# Fitting an antibody to a helical face of a DUF3717 protein

This site poses a mixed chemical problem. Its helices present an exposed tryptophan, several aliphatic side chains and the shallow surfaces left by glycines, with acidic and basic groups close by. A binder has to cover the nonpolar surface without burying a charge that lacks a partner.

The target is a DUF3717 domain-containing protein from Burkholderiaceae, possibly just one domain of it: MSTFTIADLEVAINHCLARQPSETNCLPSDASKLGDVYGSMIWAKQDSRSIETLSVDEQAAFIRWRII

The starting design is an antibody Fv: VH: EVQLVESGAEVKKPGASVKVSCKASGYTFTDYDMHWVRQAPGQRLEWMGWIMRSYDLIKYSQKFQDRVTITRDTSASTAYMELSSLRSEDTAIYYCARGRFLIYSQLHISLHIILDYWGQGTLVTVSS VL: QSALTQPASVSGSPGQSITISCTGTSSDIGDDSYVSWFQQHPGKAPKLMLYDVSKRASGVSSRFSGSKSGNTASLTISGLQAEDEADYYCSSSTNFEEIVFGGGTKLTVL

Structure prediction before any mutation:
Amino acid sequence: MSTFTIADLEVAINHCLARQPSETNCLPSDASKLGDVYGSMIWAKQDSRSIETLSVDEQAAFIRWRII
Amino acid sequence: EVQLVESGAEVKKPGASVKVSCKASGYTFTDYDMHWVRQAPGQRLEWMGWIMRSYDLIKYSQKFQDRVTITRDTSASTAYMELSSLRSEDTAIYYCARGRFLIYSQLHISLHIILDYWGQGTLVTVSS
Amino acid sequence: QSALTQPASVSGSPGQSITISCTGTSSDIGDDSYVSWFQQHPGKAPKLMLYDVSKRASGVSSRFSGSKSGNTASLTISGLQAEDEADYYCSSSTNFEEIVFGGGTKLTVL
């Protein structure tokens, strides 16, 4: 079971947002899905979360934009 | 078409409990959060709490945390809010509202909570 | 719990523009906080009009616009119409703790 932190998610979000739709293949729905995960973690005060607890689309978005 | 349909009006005595349901349709229920907001006659909207879409993590308003319980049944696409130890000042319309987070990144990541669709409201009257 | 400040009422004539203000602390309405606006007709549920300060919800007329300066957000309605008569509420999420609403503004179209 693979876990990620708020910091890992922030990096993925910034990576996705930096790749604007007009110049790159950053999908607008990816930013929205990562934002929902981030907001939920902030409001629930979660410091880390298992990737397996995300929806399929959220997992795909995180994997697509994370930086290892 | 997104719809949130709440249970019917309730009349309760002080000290009782009320449980309001909110049945969602027209979207994938587990993709969005659910919020509860009330409005006493002639008063402002007042946020009561929130349940997260996929974890059943819950956050309550500090004002209500001792008396409110928010739950959901994902198989029925239905959220619930129960308010106990009712008082006359709890007479209000109780709304469910579908929620999500929107993010921005300027100097740092910031968040906005969007309540985009609301139930029709459930009037709860508390009288002796 | 903090609250956002709105004028109790505003009025305008058909075709005019009006502005409703919403003021909070810097943690309520600052550089990193964003505001939603809701319209509520009598007996109806609130309807999201604007989010992210100035973005219109789906199906909302371009007559509705929003802005923010300092700790004050503003909703402007141009080309005022009779159906715009309603109560208007702003909201913000404060410091990742709770959602806070304004006291509401009754708009009368004369």
């Amino acid at each position: 079971m693979s876990t990620f932190t708020i910091a890992d998610l922030e990096v993925a979000i910034n990576h996705c947002l930096a790749r604007q739709p007009s110049e790159t293949n950053c999908l607008p729905s990816d930013a929205s899905k990562l934002g929902d995960v981030y907001g939920s973690m902030i409001w629930a005060k979660q410091d880390s979360r298992s990737i397996e607890t995300l929806s399929v689309d959220e997992q795909a978005a995180f994997i697509r934009w994370r930086i290892i | 078409e997104v719809q949130l349909v709440e249970s019917g009006a309730e009349v309760k005595k002080p000290g009782a409990s009320v449980k309001v349901s909110c049945k969602a349709s027209g979207y994938t229920f587990t993709d969005y959060d659910m919020h509860w907001v009330r409005q006493a006659p002639g008063q402002r909207l007042e946020w009561m709490g929130w349940i997260m879409r996929s974890y059943d993590l819950i956050k309550y308003s500090q004002k209500f945390q001792d008396r409110v319980t928010i739950t959901r049944d994902t198989s029925a696409s239905t959220a619930y809010m129960e308010l106990s130890s009712l008082r006359s000042e709890d007479t209000a319309i109780y709304y469910c509202a579908r929620g999500r987070f929107l993010i921005y990144s300027q100097l740092h990541i910031s968040l906005h909570i969007i309540l985009d669709y609301w139930g029709q409201g459930t009037l709860v009257t508390v009288s002796s | 719990q903090s609250a956002l400040t709105q004028p109790a009422s505003v009025s305008g004539s058909p075709g005019q523009s009006i502005t409703i203000s919403c003021t909070g602390t810097s943690s309520d309405i600052g550089d990193d906080s964003y505001v939603s606006w809701f319209q509520q007709h009598p007996g109806k549920a609130p309807k999201l009009m604007l989010y992210d300060v100035s973005k219109r919800a789906s199906g909302v007329s371009s007559r509705f616009s929003g802005s923010k300066s300092g700790n004050t957000a503003s909703l402007t309605i141009s080309g005022l119409q009779a159906e715009d008569e309603a109560d208007y509420y702003c909201s913000s999420s404060t410091n990742f703790e709770e959602i806070v609403f304004g006291g509401g503004t009754k708009l009368t179209v004369l």

The prefixes H: and L: mark the antibody's heavy and light chains, and unprefixed residues belong to the target. Numbering runs sequentially along each chain. All structures and binding effects here come from computation, and none has been measured. Each variant is made from the best design so far and compared with it.

## H:Arg53Tyr + H:Tyr55Val

In CDR-H2, H:Arg53 forms a salt bridge with Glu58 and a hydrogen bond with Ser40, while H:Tyr55 lies against Gln46, Arg49 and Thr53. What happens when the first becomes aromatic and the second shrinks?

Result: Predicted affinity is lower. The variant cannot be placed reliably, though losing the salt bridge is a plausible cost.

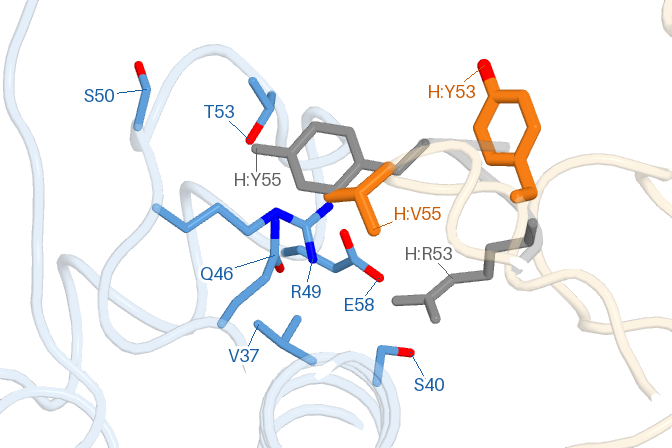
H:Arg53Tyr and H:Tyr55Val are laid onto the earlier pose near Ser40, Arg49 and Glu58, with old side chains gray, new ones orange and target residues blue. Each close-up shows one of several predicted models, with close polar atoms joined by dashes; the text goes by what most predictions agree on, which may be fewer bonds.

## H:Ile103Val + L:Phe96Ile

H:Ile103 in CDR-H3 touches Ile13 and Gly35, and L:Phe96 in CDR-L3 touches Ile42 and Trp43. How do smaller nonpolar residues fare?

Result: Predicted binding is about the same, and neither substitution is kept. The pose shifts, putting H:Val103 against Ile13 and Ala31 and L:Ile96 against Gly39. H:Trp47 and H:Trp50 leave Trp43, a loss perhaps offset by a new salt bridge from H:Arg53 to Asp36.

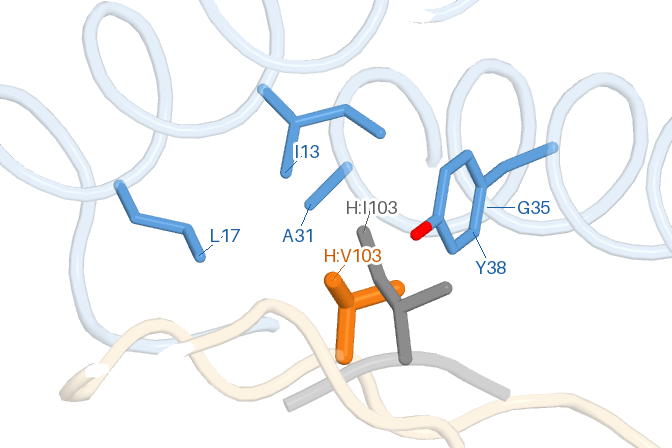
H:Ile103Val is shown with Ile13, Ala31 and Gly35.

## H:Leu57Met + L:Glu97Trp

H:Leu57 rests on Ala44 and Gln46, and L:Glu97 only grazes Trp43. What do a flexible chain and a large ring do here?

Result: The variant is predicted to bind worse. Its pose is uncertain, so crowding around Trp43 is only a guess.

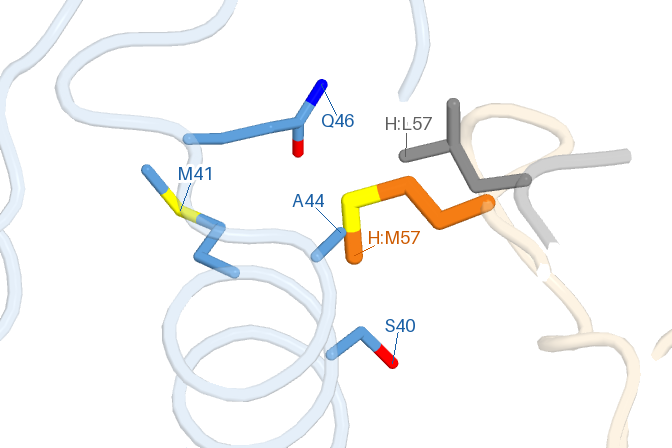
H:Leu57Met is laid onto the earlier pose beside Ala44 and Gln46.

## H:Arg100Glu + H:Tyr104Ser

H:Arg100 pairs with Asp36 and hydrogen-bonds to Ser32, whereas H:Tyr104 has no lasting contact. How does reversing the charge and removing the ring affect the prediction?

Result: Predicted affinity is essentially unchanged, and the starting design stays. Neither new residue holds the target. In a shifted pose, H:Arg53 takes over Asp36 and Ser32, which may compensate even as H:Trp47 loses Trp43.

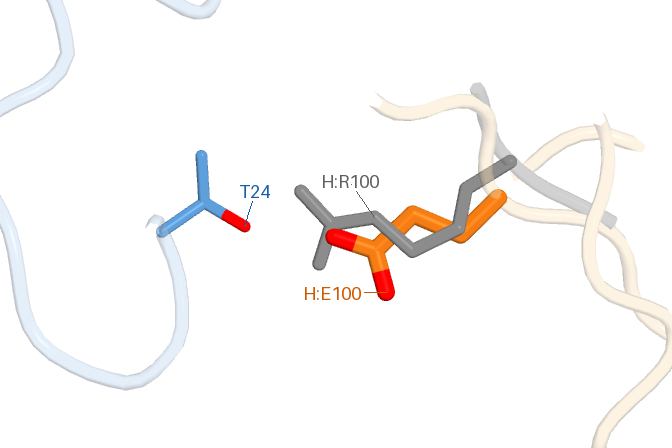
H:Arg100Glu is shown near Thr24, with the old binder laid onto the new pose.

## H:Leu57Ser + H:Leu111Gln

H:Leu57 covers Ala44 and Gln46, and H:Leu111 covers Tyr38, Gly39 and Ile42. What follows when both turn polar?

Result: The calculation disfavors the pair and yields no dependable pose. Polar groups probably suit these largely nonpolar patches less well.

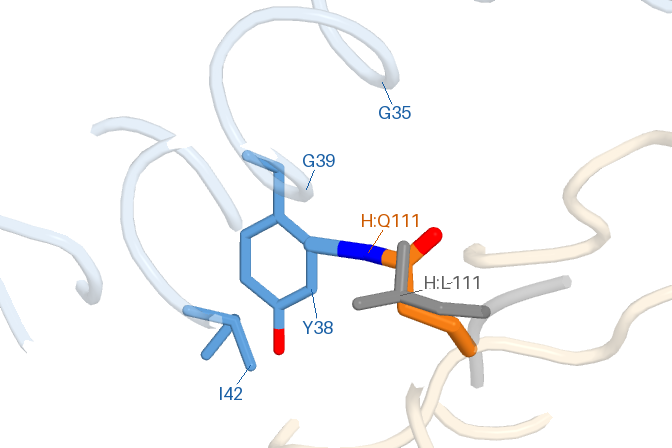
H:Leu111Gln is shown with Tyr38, Gly39 and Ile42.

## H:Met52Arg + H:Tyr55Thr

H:Met52 contacts Ser40 and Arg49. H:Tyr55 lies against Gln46, Arg49 and Thr53 and hydrogen-bonds to Arg49. What comes of adding a positive charge and trimming the ring?

Result: Predicted affinity is much higher, and this becomes the best design so far. H:Arg52 lies against Ser40 and forms a salt bridge with Asp36, as H:Arg53 now does too. H:Thr55 keeps Thr53, and H:Leu57 reaches Arg49, although hydrogen bonds to Ser40 and Ser32 are lost. Better pairing with the target's acids is a likely reason, but the two substitutions cannot be credited separately.

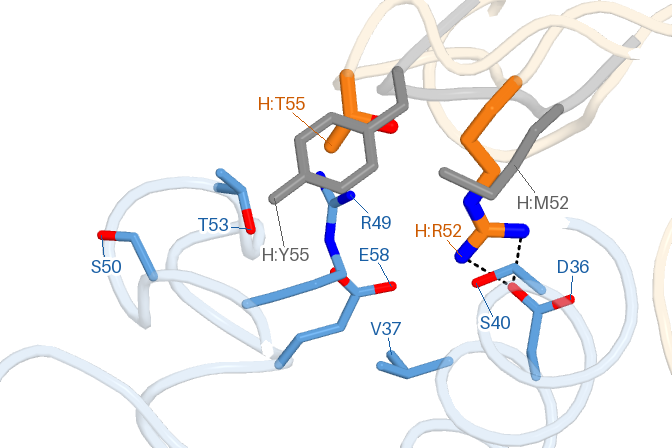
H:Met52Arg and H:Tyr55Thr are shown with Asp36, Ser40, Arg49, Thr53 and Glu58.

## L:Ser93Thr + L:Phe96Leu

L:Ser93 now touches Trp43, and L:Phe96 touches Ile42. How does the interface respond to an extra methyl at one and an aliphatic chain at the other?

Result: The variant is predicted to bind far more weakly, with no reliable pose. The cause is unclear, since an earlier variant tolerated losing this phenylalanine.

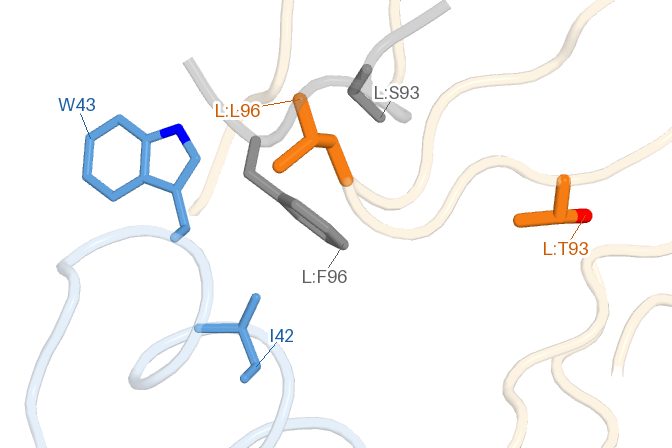
L:Ser93Thr and L:Phe96Leu are shown with Ile42 and Trp43.

## H:Phe101Leu + L:Glu98Lys

H:Phe101 spans Asp36, Gly39, Ser40 and Trp43, and its backbone hydrogen-bonds to Asp36. L:Glu98 merely brushes Trp43. What do a leucine and a reversed charge bring?

Result: The pair is predicted to diminish binding sharply. No trustworthy pose emerges, but a flat ring may cover the surface over Gly39 better than a branched chain.

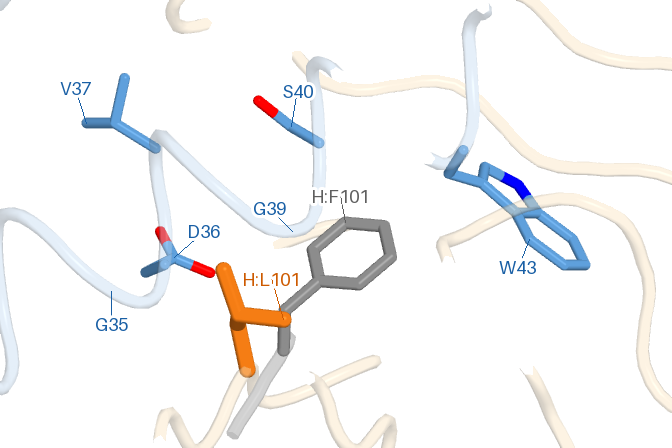
H:Phe101Leu is laid onto the earlier pose by Asp36, Gly39, Ser40 and Trp43.

## H:Thr55Ile + H:Lys59Tyr

H:Thr55 touches Thr53, while H:Lys59 lies along Trp43 and hydrogen-bonds to its backbone. What is the effect of making both more hydrophobic?

Result: Predicted affinity is much lower. H:Ile55 hardly meets the target. H:Tyr59 contacts Trp43 and Lys45 but lacks the backbone hydrogen bond, and a salt bridge between L:Glu97 and Lys45 disappears. The added packing apparently does not repay these polar losses.

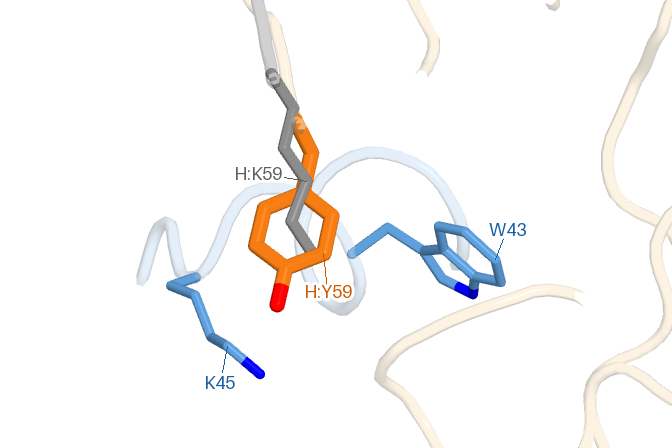
H:Lys59Tyr is shown with Trp43 and Lys45.

## H:Arg53Ser + H:Leu57Val

H:Arg53 bridges Asp36 and Glu58, and H:Leu57 sits on Ala44, Gln46 and Arg49. What happens when both are shortened?

Result: The calculation strongly disfavors this variant. H:Ser53 makes no steady contact, and H:Val57 only skims Ala44 and Gln46. Lost charge pairing and looser packing probably both matter.

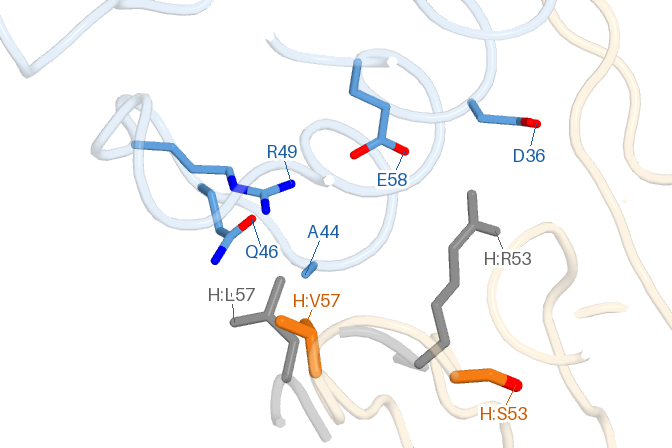
H:Arg53Ser and H:Leu57Val are shown with Asp36, Ala44, Gln46, Arg49 and Glu58.

## H:Phe101Tyr + H:Leu111Ser

H:Phe101 covers the stretch from Asp36 to Trp43, and H:Leu111 meets Gly39 and Trp43 in this design. How do hydroxyl-bearing residues fare in their places?

Result: The variant is predicted to bind much worse, and its placement is uncertain. Burying a hydroxyl or losing the leucine's bulk could be responsible.

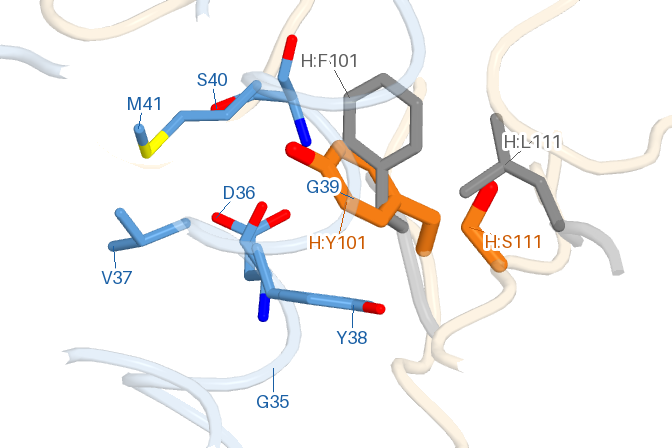
H:Phe101Tyr and H:Leu111Ser are laid onto the earlier pose near Asp36, Tyr38, Gly39 and Ser40.

## L:Ser93Asp + L:Thr94Val

L:Ser93 touches Trp43, while L:Thr94 has no steady target contact. What do an acid and a nonpolar neighbor do in CDR-L3?

Result: The pair is predicted to boost binding, and both substitutions join the best design so far. Neither new residue stays in touch with the target, so the contacts do not explain the gain. An effect on loop shape is possible.

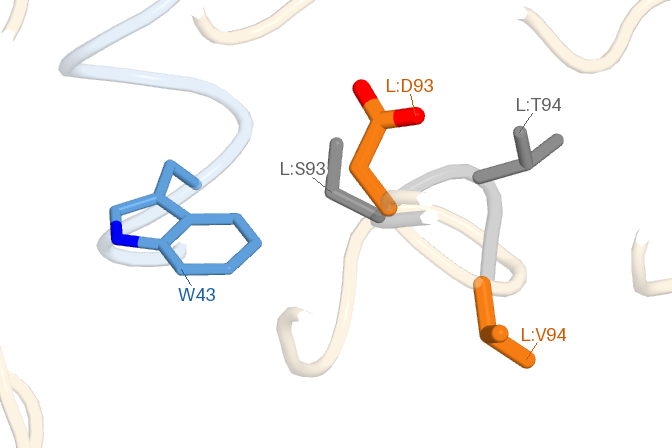
L:Ser93Asp and L:Thr94Val are shown near Trp43.

## H:Arg53Tyr + H:Leu111Ile

H:Arg53 pairs with Asp36 and Glu58, and H:Leu111 lies on Tyr38, Gly39 and Ile42. What follows from a neutral ring at the first and an isomer at the second?

Result: The variant is predicted to bind more weakly. H:Ile111 keeps the same partners, while H:Tyr53 has none, which points to the missing salt bridges as the likelier cost.

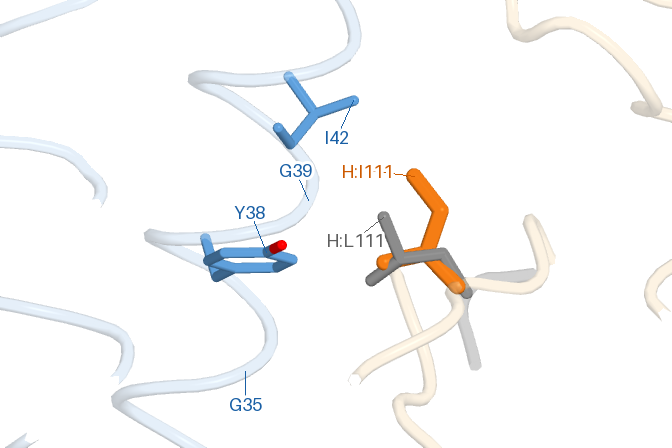
H:Leu111Ile is shown with Tyr38, Gly39 and Ile42.

## H:Arg53Lys + H:Leu57His

H:Arg53 again starts between Asp36 and Glu58, with H:Leu57 on Ala44, Gln46 and Arg49. How do a different cation and a polar ring compare?

Result: Predicted affinity is far lower. H:Lys53 keeps both salt bridges, and H:His57 hydrogen-bonds to Gln46 but gives up Arg49. H:Arg52 also loses a salt bridge with Glu58, and H:Leu111 leaves Tyr38. Side-chain shape may matter as well as charge.

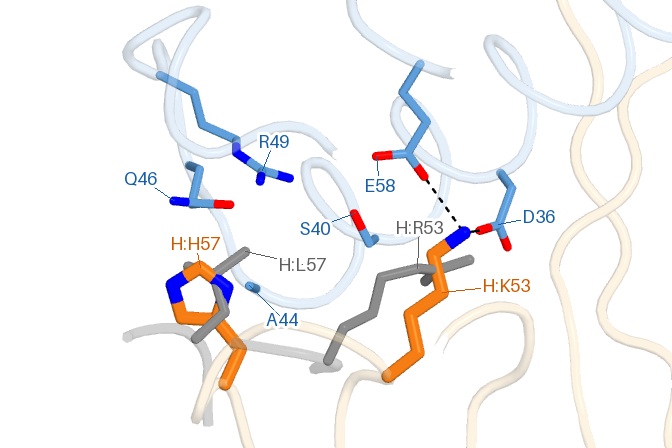
H:Arg53Lys and H:Leu57His are shown with Asp36, Gln46, Arg49 and Glu58.

## H:Arg53Tyr + H:Gln106Pro

H:Arg53 holds its two acids, and H:Gln106 in CDR-H3 hydrogen-bonds to the backbone of Leu17. What happens with tyrosine and a rigid proline?

Result: This variant is predicted to bind worse. H:Tyr53 again finds no partner, and H:Pro106, which cannot donate a hydrogen bond, just brushes Asn14. Either loss could contribute.

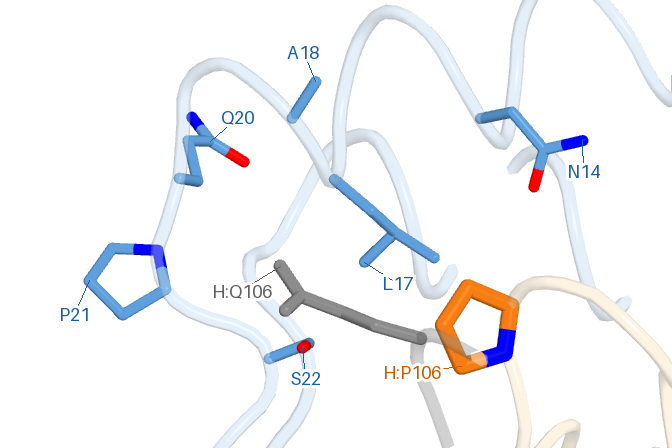
H:Gln106Pro is shown with Asn14, Leu17 and Ala18.

## H:Arg52Leu + H:Tyr104Glu

H:Arg52 lies against Ser40 and pairs with Asp36 and Glu58, while H:Tyr104 makes no steady contact. What is the effect of removing a cation and adding an acid?

Result: The calculation heavily disfavors the pair. H:Leu52 keeps only Ser40, and H:Glu104 has no lasting partner. The lost salt bridges are the likely cause, consistent with the earlier gain when this arginine arrived.

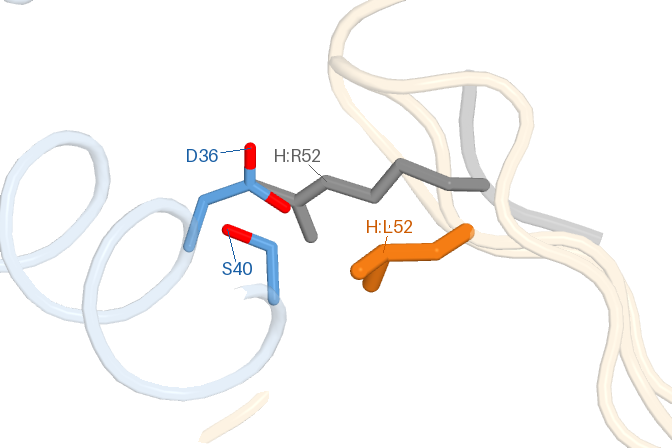
H:Arg52Leu is shown with Asp36 and Ser40, with the old binder laid onto the new pose.

## H:Asp33Asn + H:Ser105Thr

H:Asp33 in CDR-H1 sits close to the like-charged Asp36, and H:Ser105 lightly touches Leu17. What comes of neutralizing one and enlarging the other?

Result: Predicted binding is much weaker. Both new residues only graze the target, and H:Phe101 loses its backbone hydrogen bond to Asp36. Despite the apparent repulsion, H:Asp33 may help organize the surrounding loops, though this pair does not isolate its role.

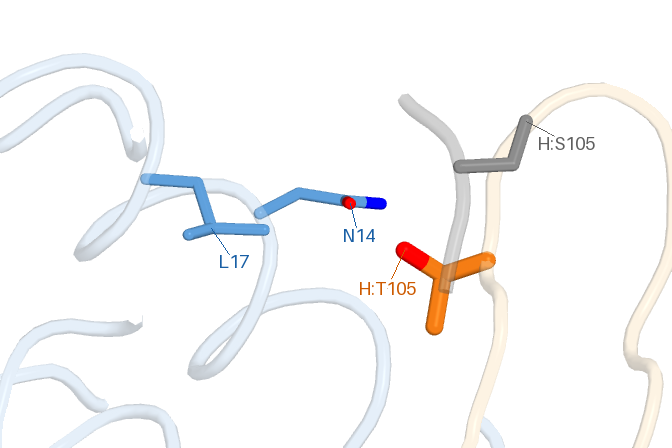
H:Ser105Thr is shown with Asn14 and Leu17, with the old binder laid onto the new pose.

## H:Asp56Glu + H:Leu57Ile

H:Asp56 forms a salt bridge with Arg49, and H:Leu57 rests on Ala44, Gln46 and Arg49. How do their close chemical relatives perform?

Result: Predicted affinity is lower. H:Glu56 loses the salt bridge, H:Ile57 touches its partners only faintly, and H:Leu111 leaves Tyr38. Length and branching both seem to matter here.

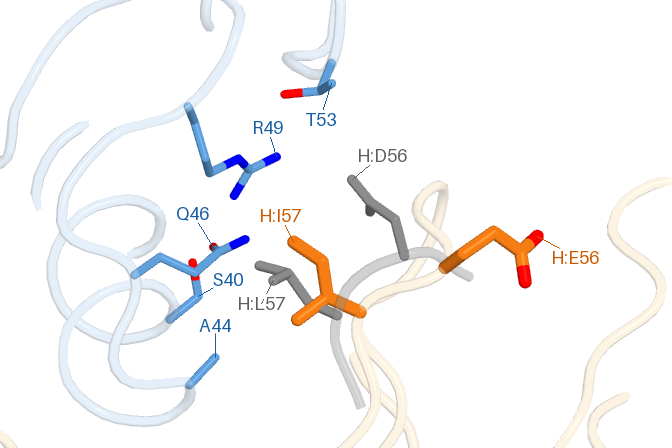
H:Asp56Glu and H:Leu57Ile are shown with Ala44, Gln46 and Arg49.

## What this target wants from a binder

The best design overall carries H:Met52Arg + H:Tyr55Thr + L:Ser93Asp + L:Thr94Val. It is predicted to bind far more tightly than the start, with moderate confidence in the modelled interface.

Its sequence is: VH: EVQLVESGAEVKKPGASVKVSCKASGYTFTDYDMHWVRQAPGQRLEWMGWIRRSTDLIKYSQKFQDRVTITRDTSASTAYMELSSLRSEDTAIYYCARGRFLIYSQLHISLHIILDYWGQGTLVTVSS VL: QSALTQPASVSGSPGQSITISCTGTSSDIGDDSYVSWFQQHPGKAPKLMLYDVSKRASGVSSRFSGSKSGNTASLTISGLQAEDEADYYCSSDVNFEEIVFGGGTKLTVL

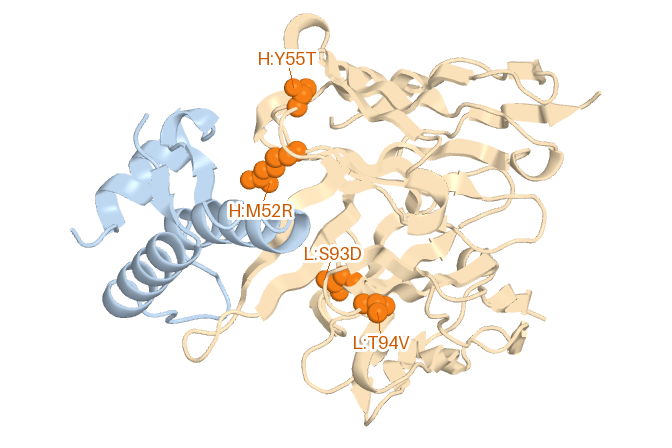
The final complex is shown with the target pale blue, the binder pale orange and the side chains that differ from the start as orange spheres.

The predictions favor arginines at H:52 and H:53 facing Asp36 and Glu58, a short acid at H:56 facing Arg49, and threonine at H:55. H:Lys59 bonds to the backbone of Trp43, and L:Glu97 pairs with Lys45.

The nonpolar contacts center on Trp43, surrounded by H:Trp47, H:Trp50, H:Phe101, H:Ile113 and L:Phe96. The calculations favor phenylalanine at H:101 over Gly39, leucine at H:111 against Tyr38 and Ile42, and leucine at H:57 on Ala44. They also favor L:Asp93 with L:Val94, for reasons the contacts leave open.

The predictions argue against removing either CDR-H2 arginine, putting polar groups on the nonpolar patches, and assuming that a conservative substitution or the removal of a like charge is harmless. Because every variant changes two residues, these preferences are firmest where several variants agree, as at H:53 and H:57.